Target, a MOSC domain-containing protein from Intrasporangiaceae: MNATVSSLYIYPDSDSPGQELDSVDVTPSGPEGNRSKKHAVHLVSVDDYVATHPKANIVLDMDASVLARLVGEVVRLGDCTLRVTQSPSQCAGVYAEVVTPGSIAVDDELQVATA

Starting binder, a nanobody: DVQLVESGGGLVQPGGSLRLSCAASGFTFSKYNMSWFRQAPGKEREFIGAILHKSGRTYYAVSEKGRFTISRDNSKNTLYLQMNSLRPEDTAVYYCAAKRSITGLLDPNGLEYWGQGTLVTVSS

Computed backbone of the complex, before any changes:
């Protein structure tokens, strides 16, 4: 699959507008510098990002429907491996947990591992 | 050193068509997302549409859906706007703009580079 990272963000506080990054180290608890959250990582399609601007960590250049079908899959971005766990009930995108910590950068290509 | 130069504007009758071009230089065009904006007299600069550098996905303002088509040719460092079914309300200066990130790509205050604009007048 040819989807790539379009942009990366961290949200240090619940009240801050967030910080755009060229790359981010992802720890077992989520992107470094992000406030602690129940779900470690939030991914969103570029389509949904443009439409609603959710406070997501990783914006992917792919269809929203394609991203939603990754629930249950393990994906690699850069040095990081994530398990896509669920779609949020009140915002766009998908949540993920961290399987292998590592760095993610803009333009990194998403690789899908078949379960 | 960075330049965006729009061309193809002019006078056209209502219902007519125009194709605008934006020639880019001074940066790696294939790495930049591109947008079209326009500004009518006495109004704020408004978003028309955007095209992503990698996938070529396009996004359009709701008001322009179906009439305008954005394309790009990375081998020629050129962005295009095809405008059909033009109305007097489309009279404006049309600008191309560039940004590496999608953050603020639809926001006139978020763009990195701007062209000088080309005037489109739609009048009988």
């Amino acid at each position: 699959m040819n989807a790539t990272v379009s942009s990366l963000y961290i949200y240090p506080d619940s009240d801050s507008p967030g910080q755009e990054l060229d790359s981010v180290d992802v720890t077992p608890s989520g992107p470094e510098g992000n406030r602690s959250k129940k779900h470690a990582v939030h991914l969103v399609s570029v389509d949904d990002y443009v439409a609603t601007h959710p406070k997501a960590n990783i914006v992917l250049d792919m269809d929203a429907s394609v991203l939603a079908r990754l629930v249950g899959e393990v994906v690699r971005l850069g040095d990081c491996t994530l398990r896509v766990t669920q779609s949020p009930s009140q915002c766009a995108g998908v949540y993920a947990e961290v399987v292998t910590p590592g760095s993610i950068a803009v333009d990194d290509e998403l690789q899908v591992a078949t379960a | 050193d960075v330049q965006l130069v729009e061309s193809g504007g002019g006078l056209v009758q209502p219902g007519g068509s125009l194709r605008l071009s934006c020639a880019a230089s001074g940066f790696t065009f294939s790495k930049y997302n591109m947008s079209w904006f326009r500004q009518a007299p006495g109004k704020e600069r408004e978003f028309i549409g955007a095209i992503l550098h990698k996938s070529g996905r396009t996004y359009y303002a709701v008001s322009e859906k179906g009439r305008f088509t954005i394309s790009r040719d990375n081998s020629k460092n050129t962005l295009y706007l095809q405008m059909n079914s033009l109305r007097p309300e489309d009279t404006a200066v049309y600008y191309c703009a560039a940004k590496r990130s999608i953050t603020g790509l639809l926001d006139p205050n978020g763009l990195e580079y701007w062209g000088q604009g080309t005037l489109v007048t739609v009048s009988s």

The site combines acidic target residues (E20, D47, D61, D63) with a hydrophobic patch formed by V46, Y49 and V50 on a helix and V59 on a strand. Numbering runs sequentially along each chain, not by an antibody scheme. Every structure and outcome here is a computed view of the interface, and none is measured.

In the binder's CDR2, L52 rests against target V46, K54 lies against T4, and S55 hydrogen-bonds to D61. Binder R57 forms salt bridges with target D47, D61 and D63 and touches M62, while Y59 hydrogen-bonds to D47 and covers V50. In CDR3, S101 and T103 hydrogen-bond to target E20, I102 sits in the hydrophobic patch, and L106 meets V50. Each trial modifies the incumbent, the best design so far.

Trial 1. The T103K, N109G variant is predicted to bind more avidly than the starting design. In CDR3, threonine hydrogen-bonds to target Y9 and E20, whereas lysine gives up those bonds and lies against Y9 and Y49. Its long aliphatic stem may suit the aromatic rings. Binder position 109 makes no lasting contact before or after, but its share cannot be separated. Both swaps are carried forward.

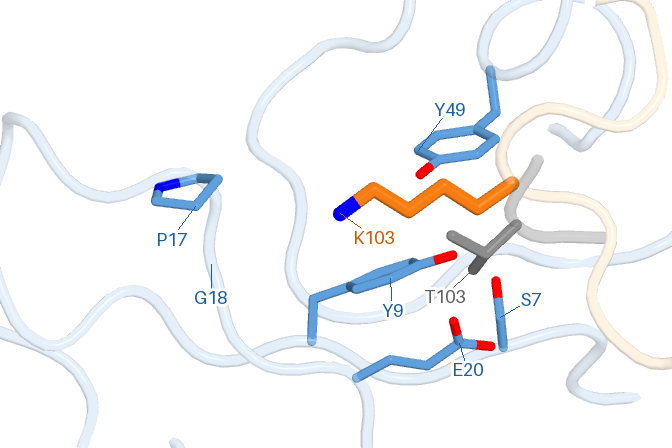
T103K, with the old side chain in gray, the new one in orange, and target residues including Y9, E20 and Y49 in blue. Dashes in these pictures mark polar contacts in a single prediction; some don't hold up in repeat predictions, and the text doesn't count them.

Trial 2. What H53A with K103A is expected to do to binding is weaken it greatly. The binder's H53, in CDR2, only grazes target D107, while K103 lies along target Y9 and Y49. The variant cannot be placed reliably, so its contacts are unknown, though alanine is plausibly too short to span those tyrosines. Neither swap is kept.

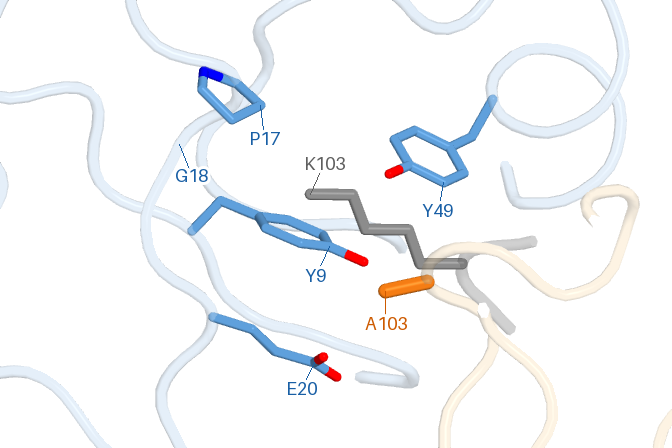
K103A beside target Y9, P17, E20 and Y49.

Trial 3. The predicted affinity conferred by S55L, K103A and L111Q trails that of the incumbent. Leucine cannot make the side-chain hydrogen bond from binder S55 to target D61, and alanine again removes most of the lysine. Binder L111 has no regular partner to lose. The variant's placement is uncertain, and the contacts do not explain why this loss is milder than the last. The incumbent stays.

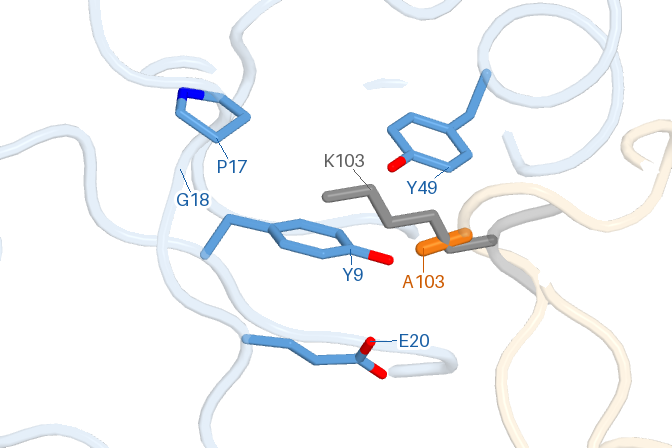
K103A with target Y9, G18, E20 and Y49.

Trial 4. Computed binding verdict for K31T, S55R and E112D in the binder: about steady. Arginine at 55 replaces serine's hydrogen bond to target D61 with a salt bridge and reaches the backbone of N2. In CDR1, position 31 loses a faint touch on target D107, and 112 in CDR3 remains unengaged.

Elsewhere, binder K54 gains bonds to target T4 and D107, R57 shifts its packing from target M62 to V46, and L52 and I102 both leave V46. The polar gains may be offset by lost packing. None of the swaps is kept.

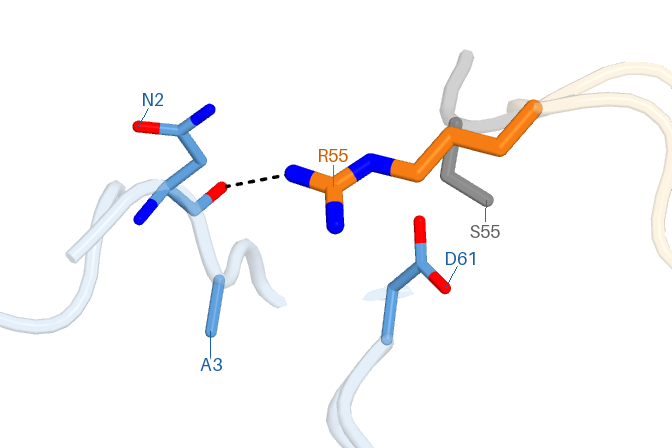
S55R near target N2, A3 and D61.

Trial 5. Y59K, S101N and I102Y versus the incumbent in modelled binding: a large advantage to the incumbent. No dependable pose emerges. Lysine at binder 59 could complement target D47 in charge, but it lacks the ring that covers V50. Asparagine changes the reach toward target E20, and tyrosine may be too bulky for the patch that binder I102 occupies.

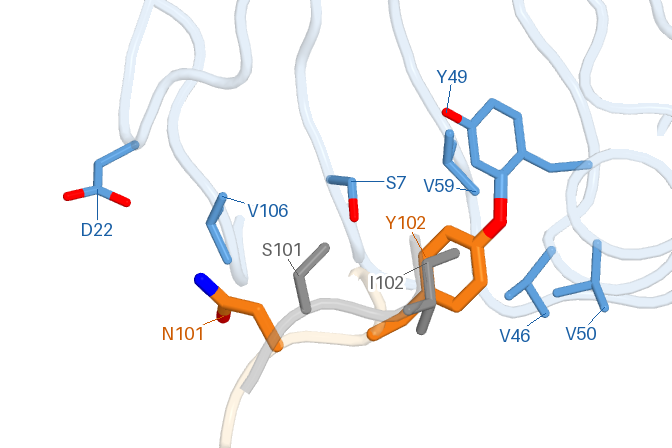
I102Y and S101N among target S7, D22, V46, Y49 and V59.

Trial 6. The binding call for S55Y, Y59W and L106W is a large predicted loss. In the incumbent, S55 bonds to target D61, Y59 bonds to D47, and both Y59 and L106 touch V50. Every replacement is larger, and tryptophan at 59 also lacks the hydroxyl. Crowding is a possible cause, though the modelled complex is too uncertain to show it. The swaps are dropped.

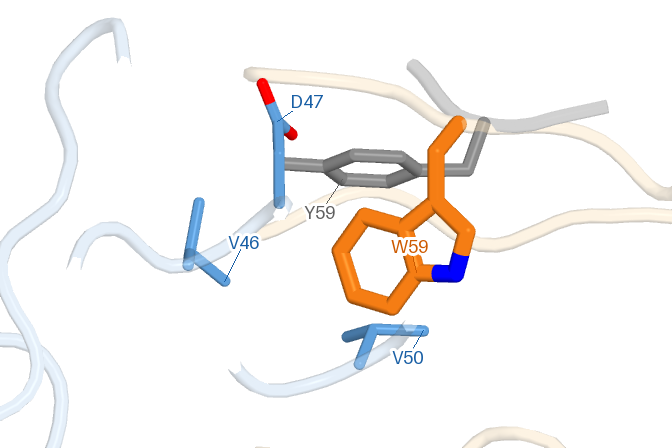
Y59W beside target V46, D47 and V50.

Trial 7. The R57K, I102F variant is expected to bind far less avidly than the incumbent. Lysine keeps the charge of binder R57 but lacks the broad guanidinium group that engages target D47, D61 and D63 together. Phenylalanine keeps 102 hydrophobic but presents a flat ring to target V46, Y49 and V59. The variant finds no clear placement and is discarded, suggesting that shape matters at one or both positions.

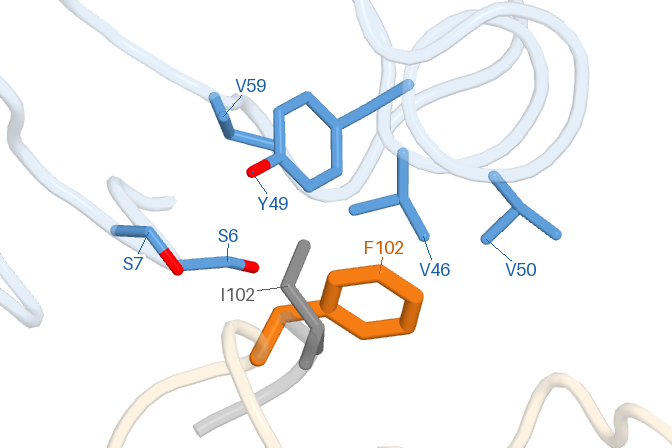
I102F with target V46, Y49, V50 and V59.

Trial 8. What Y59H, S101I and K103L do to computed binding is weaken it sharply. Isoleucine removes the hydroxyl that bonds to target E20, histidine shortens the ring facing D47 and V50, and leucine offers Y9 and Y49 a shorter, uncharged chain. Without a trustworthy pose or separate variants, the blame cannot be divided. The incumbent stands.

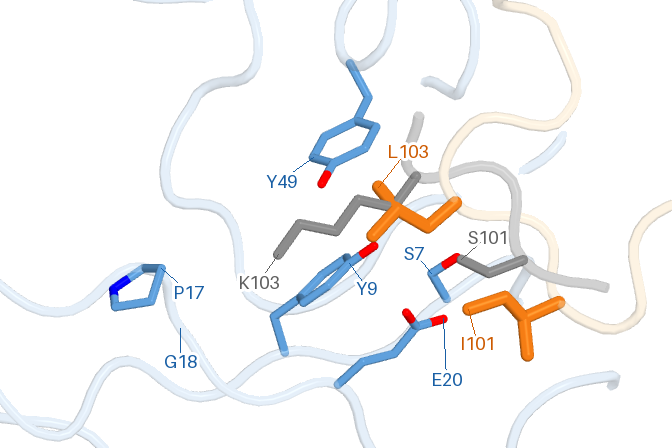
K103L and S101I near target S7, Y9, E20 and Y49.

Trial 9. The modelled affinity conferred by S101H and I102V falls far below the incumbent's. These CDR3 neighbours normally bond to target E20 and fill the hydrophobic patch, respectively. Histidine may fit poorly where serine sits, and valine has one carbon fewer to bury. The new contacts cannot be read with confidence, and the pair is set aside.

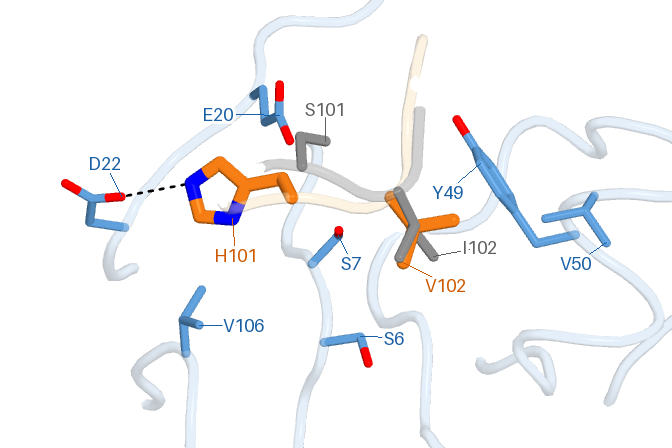
I102V and S101H with target S7, E20, D22 and Y49.

Trial 10. Predicted binding verdict for S55K, R57V and K103W: much worsened. Valine cannot reproduce the salt bridges from binder R57 to the target's aspartates, and a lysine at nearby 55 does not rescue this combination. Tryptophan also puts a rigid bulk where flexible K103 meets target Y9 and Y49. The pose is unresolved, and nothing is carried forward.

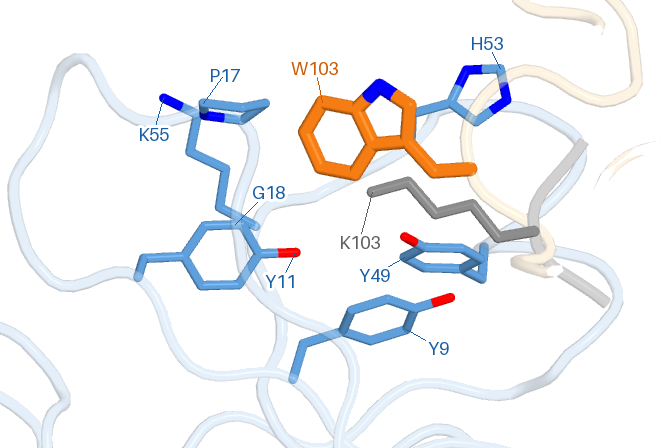
K103W among target Y9, Y11, P17, Y49 and H53.

Trial 11. R57V and I102V versus the incumbent in computed binding: the incumbent wins by a wide margin and stays. The swaps remove the charge facing target D47, D61 and D63 and trim the side chain on V46, Y49 and V59. No credible docking results, perhaps because the CDR2 and CDR3 footholds loosen together.

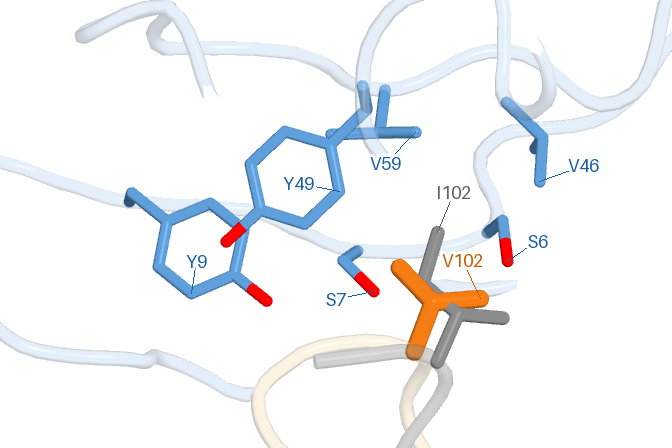
I102V beside target Y9, V46, Y49 and V59.

Trial 12. The binding call for Y59N, S101R and I102V is a predicted loss. Binder R101 forms salt bridges with target E20 and D22, and V102 keeps V46 and Y49 while exchanging V59 for S6. However, binder N59 only skims target D47 and V50, and R57 loses its bridge to D47.

The new charge pairs seem not to repay the looser hold on the helix. Valine at 102 can evidently sit in the patch, so it need not be the sole cause of the earlier collapses. The incumbent is unchanged.

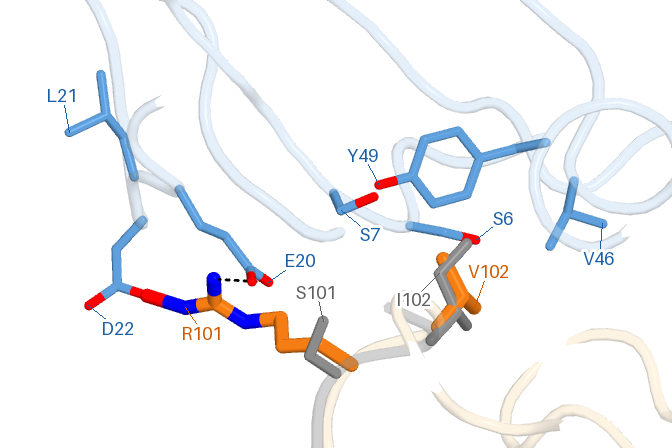
I102V and S101R with target S6, E20, D22, V46 and Y49.

Trial 13. The S55G, I102N variant is predicted to bind much less avidly than the incumbent. Glycine has no side chain to bond to target D61, and asparagine brings a polar amide to V46, Y49 and V59, where shedding water is probably costly. The variant has no well-defined pose and is dropped.

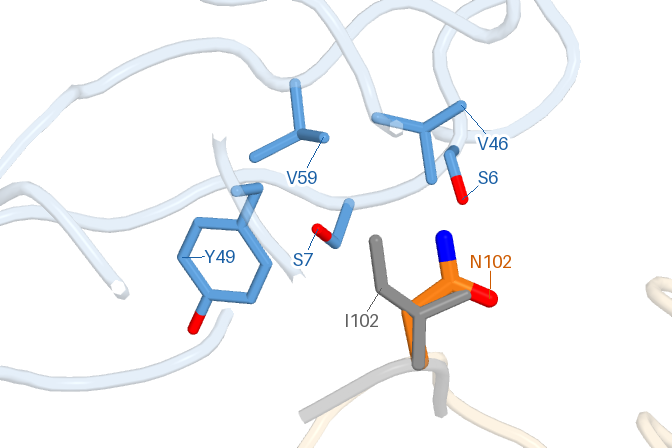
I102N, with the variant laid onto the earlier design's pose, near target V46, Y49 and V59.

Trial 14. What K54R with G104F is expected to do to binding is strengthen it. In CDR2, lysine's contact with target T4 gives way to an arginine salt bridge with D107. In CDR3, glycine hardly reaches the target's H53, whereas phenylalanine rests against it and adds a hydrogen bond through its own backbone.

Binder R57 also picks up target V46, although I102 loses V46 and V59. The charge pair, the ring contact or both may outweigh that loss. Both swaps enter the incumbent.

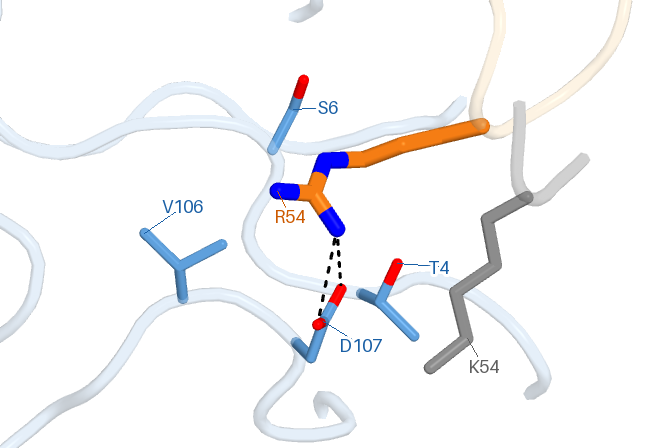
K54R near target T4, S6, V106 and D107.

Trial 15. The computed affinity conferred by I102T and K103S lags far behind the incumbent's. At this stage both binder residues lean on target Y49, and K103 also hydrogen-bonds to the backbone of P17. Small hydroxyl side chains probably offer too little reach and nonpolar surface, though the variant's placement is doubtful. Neither swap is kept.

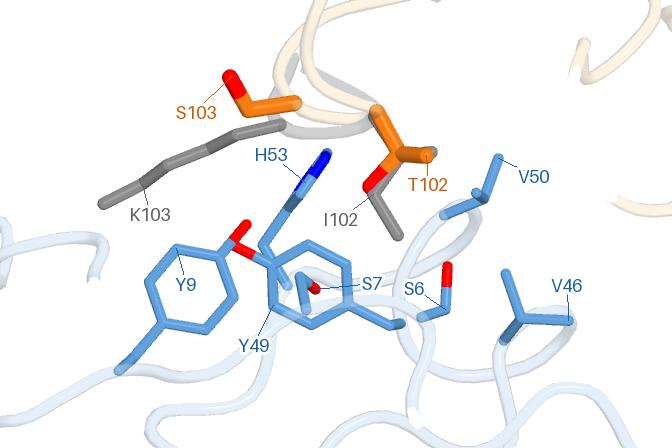
I102T and K103S, with the variant laid onto the earlier design's pose, near target Y9, V46, Y49 and H53.

Trial 16. Modelled binding verdict for T58R and L111Q in the binder: improved. Neither 58 in CDR2 nor 111 in CDR3 holds a consistent target contact before or after, so the contacts do not explain the gain. Extra positive charge near an acidic site is one untested possibility. Both swaps are carried forward.

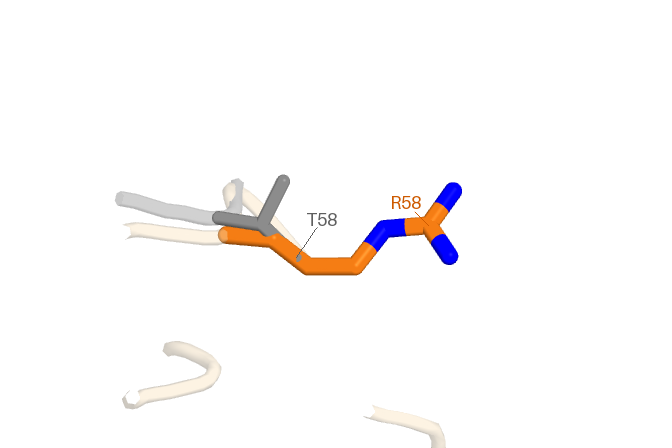
T58R, with no target residue close enough to be drawn.

Trial 17. R54L and F104T versus the incumbent in predicted binding: a large advantage to the incumbent. Leucine cannot form the salt bridge to target D107, and threonine lacks the ring that covers target H53. The variant cannot be docked reliably and is discarded. This agrees with trial 14, but the two positions again change together, so neither earns the credit alone.

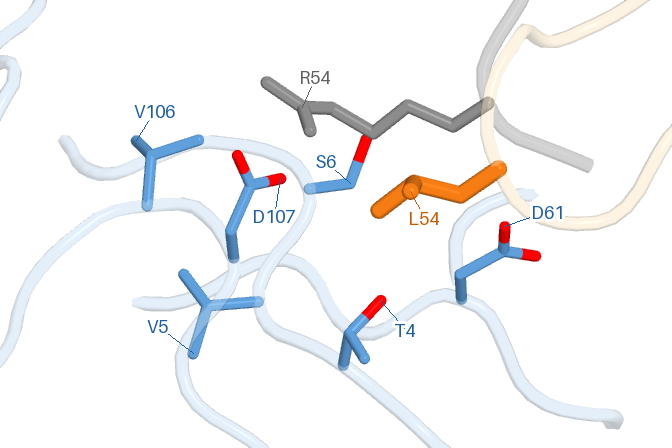
R54L among target T4, S6, D61 and D107.

Trial 18. The binding call for R100K, L106F and G110A is a predicted gain. Of these CDR3 positions, only 106 steadily touches the target, meeting V50 as either leucine or phenylalanine. The ring may cover that valine more fully, or the other swaps may help shape the loop, and the unchanged contacts cannot settle which. All three are kept.

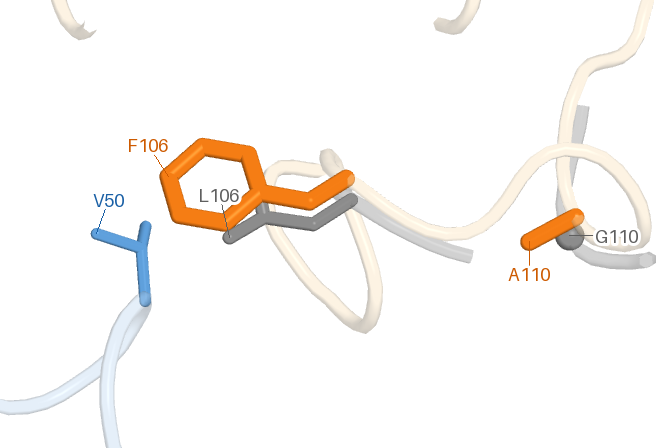
L106F and G110A with target V50.

Trial 19. The L52Y, S55R, K103T variant is expected to bind far less avidly than the incumbent. Where binder L52 merely brushes target V46, tyrosine lies against V46 and D61 and hydrogen-bonds to S6. Binder R55 again bridges to target D61 and bonds to the N2 backbone. T103 recovers its bonds to target Y9 and E20 but gives up P17 and Y49.

Meanwhile, binder R54 trades its salt bridge with target D107 for a hydrogen bond to T4, and R57 comes off V46. The added contacts appear to be worth less than those displaced. The incumbent stays.

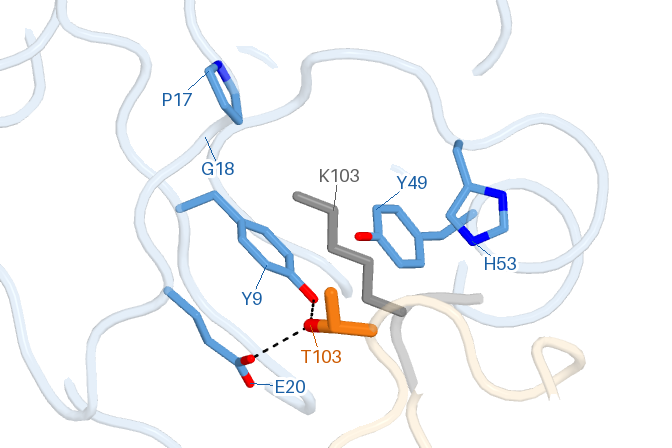
K103T beside target Y9, P17, E20 and Y49.

The best design overall is the one from trial 18, carrying K54R, T58R, R100K, T103K, G104F, L106F, N109G, G110A and L111Q. It is predicted to bind far better than the start, with moderate confidence in the modelled interface.

Final binder: DVQLVESGGGLVQPGGSLRLSCAASGFTFSKYNMSWFRQAPGKEREFIGAILHRSGRRYYAVSEKGRFTISRDNSKNTLYLQMNSLRPEDTAVYYCAAKKSIKFLFDPGAQEYWGQGTLVTVSS

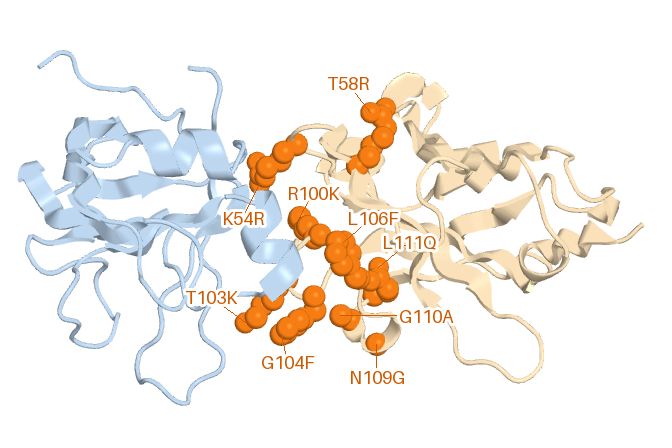
The whole final complex, with the target in pale blue, the binder in pale orange, and side chains that differ from the start as orange spheres.

The predictions favor a CDR2 that meets the target's aspartates with arginines and hydroxyls. Binder R57 pairs with target D47, D61 and D63, and R54 pairs with D107 while bonding to the S6 backbone. Binder S55 bonds to target D61, and Y59 both bonds to D47 and covers V50.

In CDR3, they favor a small hydroxyl at 101 for target E20, isoleucine at 102 for Y49 and V59, and a long lysine at 103 for Y49 and the P17 backbone. Phenylalanines at binder 104 and 106 cover target H53 and V50.

They disfavor combinations that replace binder R57 or Y59, resize I102 or make it polar, shorten K103, or add contacts at the expense of existing salt bridges. Because every trial changes several residues, these preferences are better supported as a set than one position at a time.